Student: The target is a DUF3892 domain-containing protein from Methanobacterium, possibly just one domain of it. Its site combines several strands with the neighbouring loops, and the binder is a nanobody.

Target sequence: MSKWADYCISAVRYNNTGNHIEKVQVCEDYGKTLGNFEEWLRSNVISSLDNNKTFVTILMNEGGSCSRGVDVHGVNVNGKKYIRTDEDQTTQDNLGDLPRF

Starting nanobody: QVQLQESGGGLVQAGGSLRLSCAASGRTSSINITGWYRQAPGKEREFVATIWYLGVTLYADSVKGRFTISRDNAKNTVYLQMNSLKPEDTAVYYCAAVERVSPTEDPEAIPFDYWGQGTQVTVSS

This is the structural model for those sequences.
Amino acid sequence: MSKWADYCISAVRYNNTGNHIEKVQVCEDYGKTLGNFEEWLRSNVISSLDNNKTFVTILMNEGGSCSRGVDVHGVNVNGKKYIRTDEDQTTQDNLGDLPRF
Amino acid sequence: QVQLQESGGGLVQAGGSLRLSCAASGRTSSINITGWYRQAPGKEREFVATIWYLGVTLYADSVKGRFTISRDNAKNTVYLQMNSLKPEDTAVYYCAAVERVSPTEDPEAIPFDYWGQGTQVTVSS
């Protein structure tokens, strides 16, 4: 089983208005298994993306395993970088329908 | 190795509450997911709830709003608070745990590494 990305994001915490990521839950992708889950600040994700690390979202399953979600990337809008799973050019972060924590 | 021990089951009237506990012992620091499953007589084992290492929870639709899973890391114990119990909740409740999370599509994946022996919950009408 080849890995999906360098890192997997399983959950997200947004600010009160829902347009800016504060933290994510993330693990390293080893392919056959995932590493331990950690909390990362938004800045850690941005820094990793800037260093050409790849991210996907993952969906937690009822059976204690996970499924690949979608690719995560940075989008530059009006000189600011946002973290997204889509191609929209809005001025907000968006990781789709991940669980909130 | 990890051992899981359930407790807190019993007989309760419909509309009542119970709190199940799943105490883990052994090499518990590597557990990434703990969950509750149940099996009623003549039915297949079904998902109830899971809690992931950093606190994310999932619930079966049939228990959402009535059951709450939580964890006390200091005691290596996961709880299932069951409120507004119905006769349909009658089952043996099993605790289960996963060390390493694997992709569902991996044919060598082992969904849960450890299972407890179960605790009976009976909800009378």

How should I read the comparisons?

Tutor: Every structure and every effect on binding here comes from computation, not experiment. Each candidate is compared with the template, the best design so far. Numbering runs sequentially along each chain, without an antibody scheme.

Student: True or false: V101L would cost the binder some binding.

Tutor: False; binding is predicted to hold. In CDR3, Val101 makes a backbone hydrogen bond with target Leu34 and rests against Leu34, Ser65 and Cys66. Leucine keeps the bond and trades Ser65 for target Phe37, apparently an even exchange. The template keeps valine.

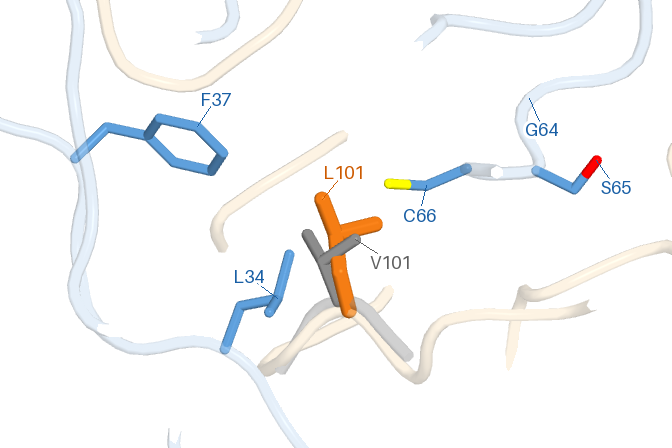
V101L, with the old side chain gray, the new one orange, and target residues including Leu34, Phe37 and Cys66 blue. Dashes in these pictures mark polar contacts in a single prediction; the discussion ignores those that don't recur across predictions.

Student: What verdict would you give T104Y?

Tutor: Neutral; predicted binding is flat, so threonine stays. Tyrosine gives up this CDR3 residue's hydrogen bonds to target Asn61 and Ser65 but preserves its backbone pairing with Cys66, which may matter more.

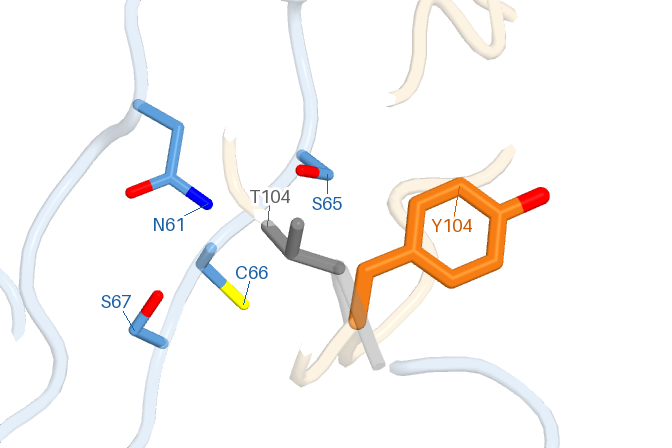
T104Y beside target Asn61, Ser65, Cys66 and Ser67.

Student: How does a candidate with N32Q and P103S compare with the template?

Tutor: It is predicted to bind more tightly and becomes the template. In CDR1, Asn32 only grazes target Asn36 and Phe37, whereas the longer glutamine hydrogen-bonds to Asn36 and the Phe37 backbone. In CDR3, Ser103 loses proline's contact with target Met1, keeps Trp4 and gains a backbone bond with Lys32, plausibly because serine has the amide hydrogen that proline lacks. Binder Glu105 and Asp106 also pick up target Trp4 and Lys32, respectively. Neither swap can be credited alone.

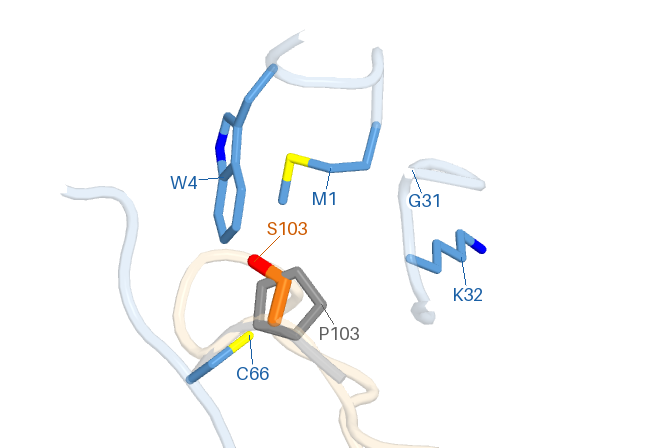
P103S near target Met1, Trp4 and Lys32.

Student: Which direction does binding move with E108L?

Tutor: Nowhere; the prediction stays flat, and the template stands. Glu108 in CDR3 forms a salt bridge with target Lys32, while leucine finds no lasting partner. Other contacts shift too, but the bridge seems dispensable.

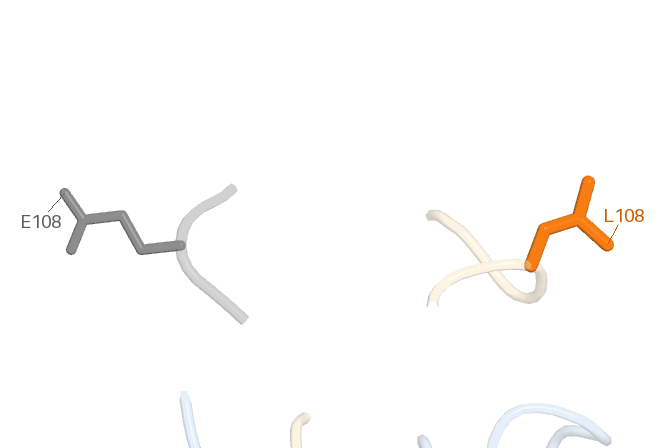
E108L, with the old binder laid onto the new pose and no target residue close enough to draw.

Student: Is the candidate with L54N and S103E worth pursuing?

Tutor: No, it is predicted to bind far worse. In the template, Leu54 of CDR2 lies against target Gln25, Phe37 and Glu38, and Ser103 against target Trp4. The candidate has no reliable pose, so its contacts are unknown. Losing a hydrophobic side chain or placing an acid near target Asp29 could each hurt.

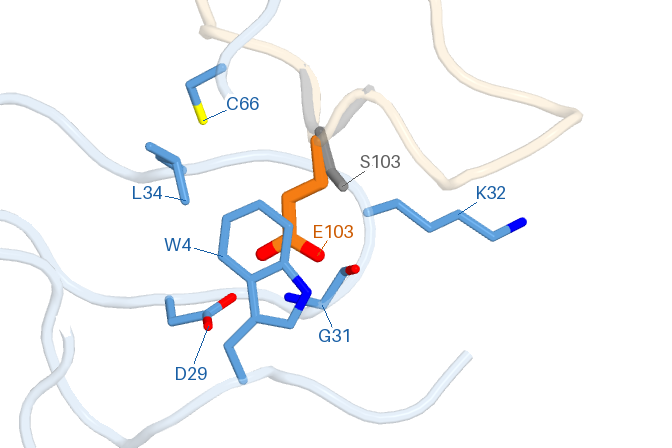
S103E near target Trp4, Asp29 and Lys32.

Student: True or false: S102R would weaken binding.

Tutor: False; modelled binding is retained. Both residues pair with target Cys66 through the CDR3 backbone, which probably explains the tolerance. Binder Arg100 adds a contact with target Tyr30 without evident benefit, and serine stays.

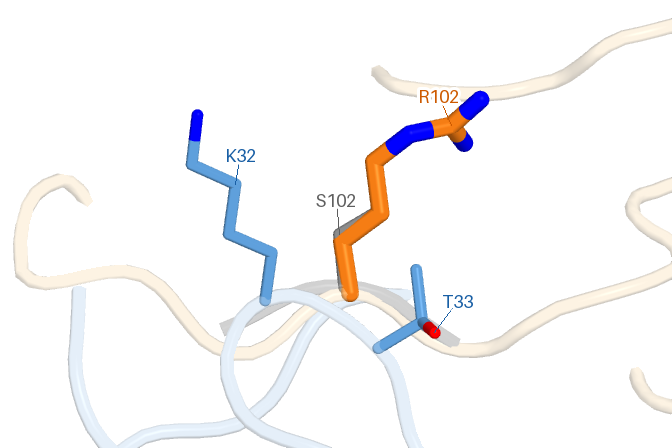
S102R beside target Lys32 and Thr33.

Student: What is your verdict on Y53S?

Tutor: Favourable; predicted binding goes up, and the swap joins the template. Tyrosine and serine at this CDR2 position both merely brush target Phe37, and binder Thr104 loses a hydrogen bond to the target's Cys66 backbone. The contacts don't explain the gain.

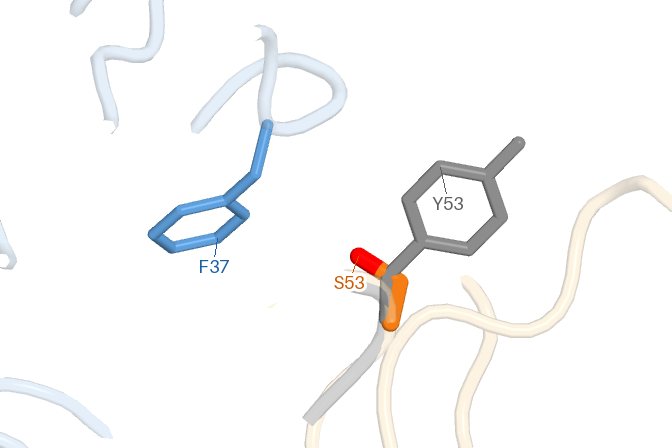
Y53S beside target Phe37.

Student: Describe how the candidate with L54I and E108T binds.

Tutor: More weakly than the template, by prediction, so neither swap is kept. Ile54 still touches target Gln25 and Phe37, but exchanges Glu38 for Met60 and loses leucine's backbone hydrogen bond to Gln25. Binder position 108 has no stable contact in this template or the candidate. That points toward position 54, though a paired swap cannot settle it.

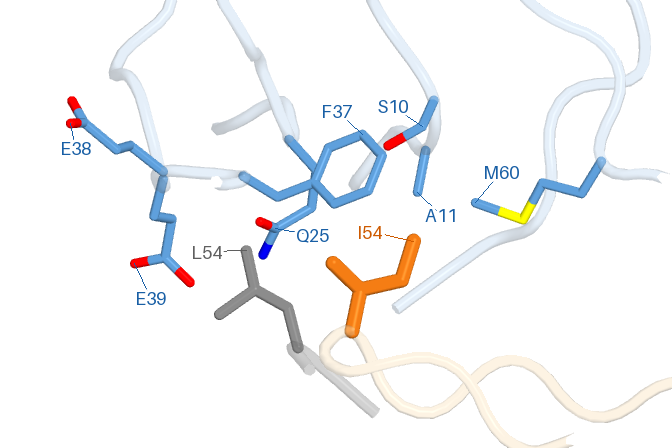
L54I among target Gln25, Phe37, Glu38 and Met60.

Student: Which way does binding move with S102R and S103V together?

Tutor: Nowhere; computed binding is level. Arg102 keeps the backbone bond with target Cys66. Val103 keeps the one with target Lys32 and spreads its packing from Trp4 to Met1, Lys32 and Leu34. Binder Glu105 loses its hydrogen bond to target Trp4, perhaps offsetting that. Both serines remain.

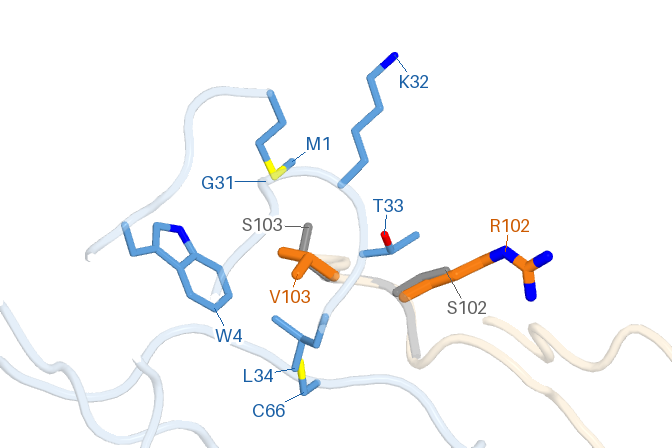
S102R and S103V near target Met1, Trp4, Lys32 and Leu34.

Student: Is V56L with F112T worth pursuing?

Tutor: No, that candidate is expected to bind worse. In CDR2, Leu56 keeps valine's contacts with target Met60 and Pro99 and adds Gln25. In CDR3, Phe112 covers target Gly63 and Gly64, while threonine scarcely reaches Gly63. The missing ring is the likelier cause, but this candidate doesn't isolate it.

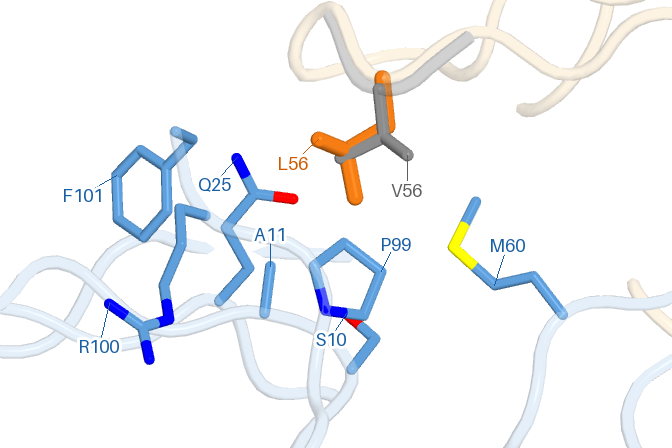
V56L beside target Gln25, Met60 and Pro99.

Student: True or false: L54I alone would cost some binding.

Tutor: True, predicted binding drops, and leucine stays. Again the hydrogen bond to target Gln25 and the contact with Glu38 vanish as Met60 is gained. This swap could therefore account for the earlier loss alongside E108T. Isoleucine branches closer to the backbone, which may fit this spot poorly despite its similar hydrophobicity.

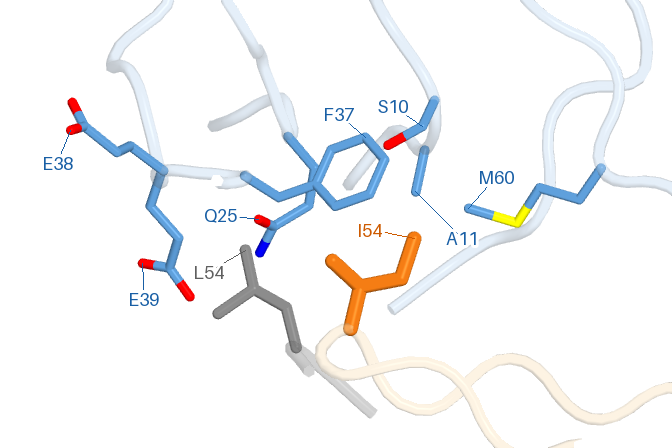
L54I with target Gln25, Phe37, Glu38 and Met60 around it.

Student: What verdict does R100G get?

Tutor: Unfavourable; predicted binding falls sharply, so arginine stays. The binder's Arg100, in CDR3, leans on target Thr33, and the glycine candidate cannot be placed with confidence. Glycine removes that side chain and may also loosen the stretch of loop that pairs with the target's backbone.

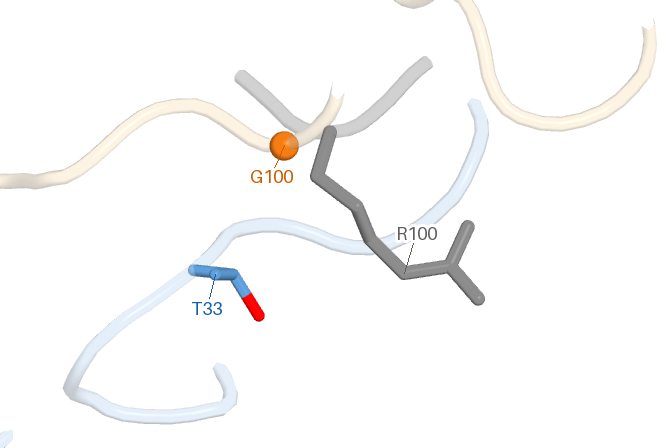
R100G beside target Thr33.

Student: How does the D106S candidate bind compared with the template?

Tutor: About equally well in the model. Asp106 in CDR3 sits against target Lys32, while serine only skims Lys32 and Met1. Despite the opposite charges, the aspartate's contact seems to add little. The template is unchanged.

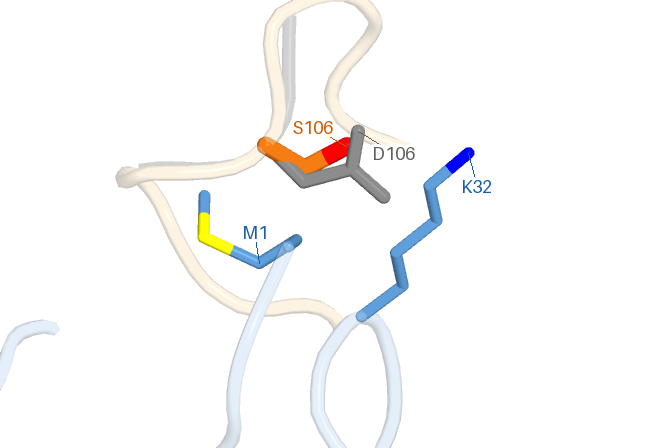
D106S near target Met1 and Lys32.

Student: Which direction does binding take with L58N?

Tutor: Steeply downward, according to the prediction. Leu58 in CDR2 presses on target Met60, as do binder Trp52 and Val56. No trustworthy pose emerges with asparagine; a polar amide probably suits that hydrophobic cluster badly. Leucine is kept.

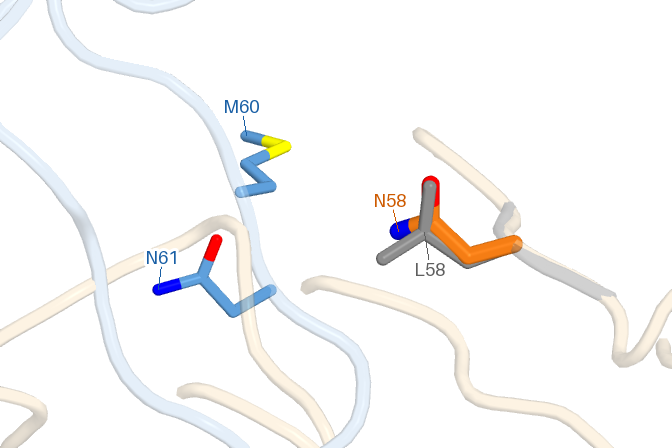
L58N laid onto the earlier design's pose, beside target Met60 and Asn61.

Student: Is T104M worth pursuing?

Tutor: Not for binding, which is predicted to be unchanged. Methionine loses the hydrogen bond that Thr104 makes to target Ser67 in this template, packs against Cys66 and keeps the backbone pairing. As with tyrosine, the main chain seems to be what counts. Threonine stays.

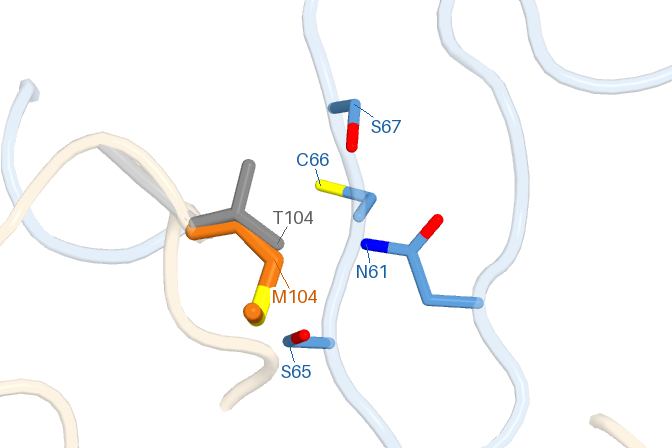
T104M beside target Asn61, Ser65, Cys66 and Ser67.

Student: True or false: F112N would give up some binding.

Tutor: True, the model shows a loss, so phenylalanine remains. Like threonine, asparagine hardly meets target Gly63 and leaves Gly64. Glycines expose flat backbone that an aromatic ring can lie on, and small polar side chains apparently cannot substitute, even though binder Pro111 now touches Gly63.

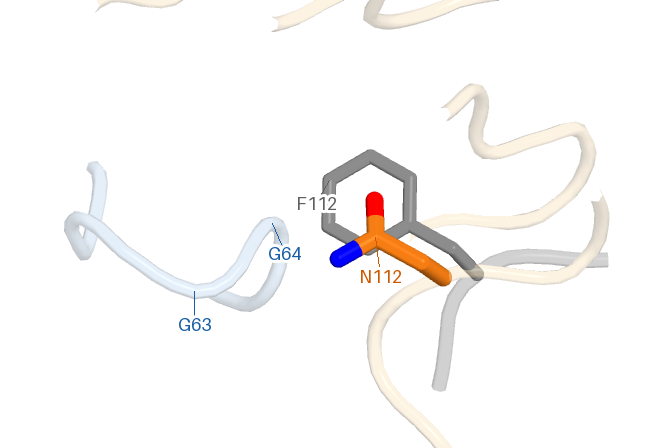
F112N beside target Gly63 and Gly64.

Student: What verdict would you give S103Y?

Tutor: Favourable; computed binding rises, and this becomes the template. Tyrosine keeps serine's contact with target Trp4 and backbone bond with Lys32, and also packs against Met1, Asp29, Gly31 and Lys32. It adds hydrogen bonds to Asp29 and the backbones of Trp4 and Lys32. A broad ring with a polar tip seems well matched to these target loops. Nearby, binder Thr104 regains bonds to target Asn61, Ser65 and Cys66, while binder Glu105 loses its bond to Trp4.

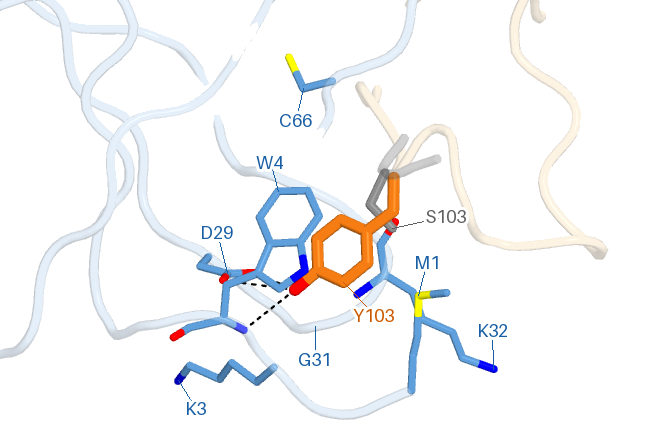
S103Y among target Met1, Trp4, Asp29, Gly31 and Lys32.

Student: Describe how Y103V compares with that template.

Tutor: It is predicted to bind more weakly, so tyrosine stays. Valine touches target Trp4, Lys32 and Leu34 and keeps the backbone pairing, but tyrosine's other hydrogen bonds disappear, as do those binder Thr104 had regained. A small hydrophobic residue appears to fall short of the ring and hydroxyl.

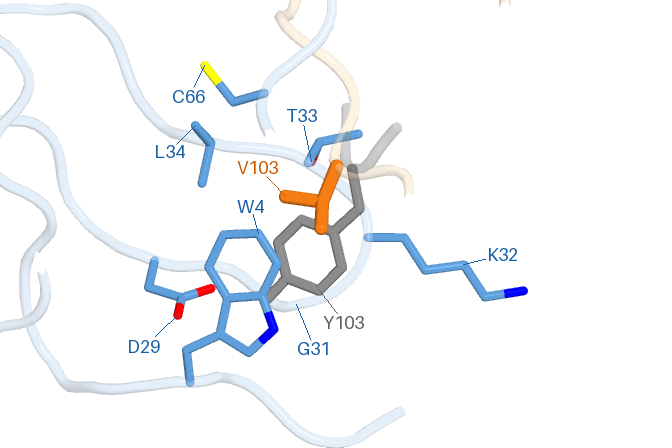
Y103V near target Trp4, Asp29, Lys32 and Leu34.

Student: Which direction does binding move with W52Y?

Tutor: Downward in the prediction, and tryptophan stays. Trp52 in CDR2 spans target Phe37, Met60 and Cys66, whereas tyrosine reaches only Met60. Binder Val56 and Leu58 lose Met60 as binder Ile33 and Val101 gain it, suggesting that the larger ring organizes this cluster.

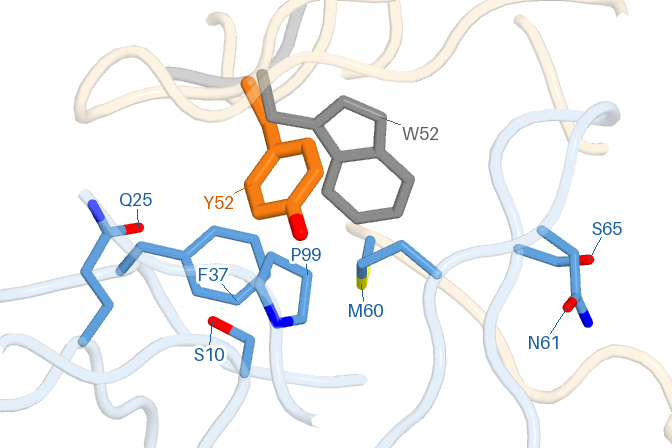
W52Y near target Gln25, Phe37 and Met60.

Student: Which design ranks highest overall?

Tutor: The one carrying N32Q, Y53S and P103Y relative to the start. It is predicted to bind far better than the starting nanobody, with a confidently modelled interface.

Final sequence: QVQLQESGGGLVQAGGSLRLSCAASGRTSSIQITGWYRQAPGKEREFVATIWSLGVTLYADSVKGRFTISRDNAKNTVYLQMNSLKPEDTAVYYCAAVERVSYTEDPEAIPFDYWGQGTQVTVSS

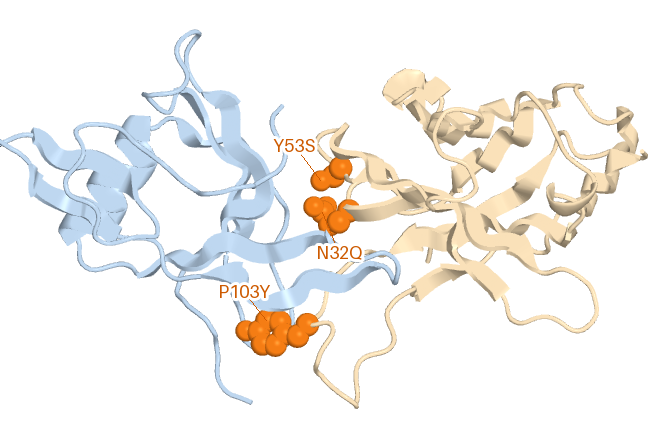
The whole final complex, with the target pale blue, the binder pale orange and side chains that differ from the start as orange spheres.

Student: So what does this target want from a binder?

Tutor: The predictions favour a hydrophobic CDR2 face over target Phe37 and Met60, with tryptophan at 52 and leucines at 54 and 58. They prefer serine to tyrosine at 53, for unclear reasons. Glutamine at 32 reaches target Asn36, though its benefit is never separated from its partner swap.

In CDR3, they favour backbone pairing with target Lys32, Leu34 and Cys66, along with arginine at 100, tyrosine at 103 to engage target Trp4 and Asp29, and phenylalanine at 112 over the target's glycines. Binder positions 101, 102, 104, 106 and 108 tolerate the single swaps tried. The predictions argue against glycine at 100, asparagine at 58, isoleucine at 54, a smaller ring at 52, and small side chains in place of the rings at 103 and 112.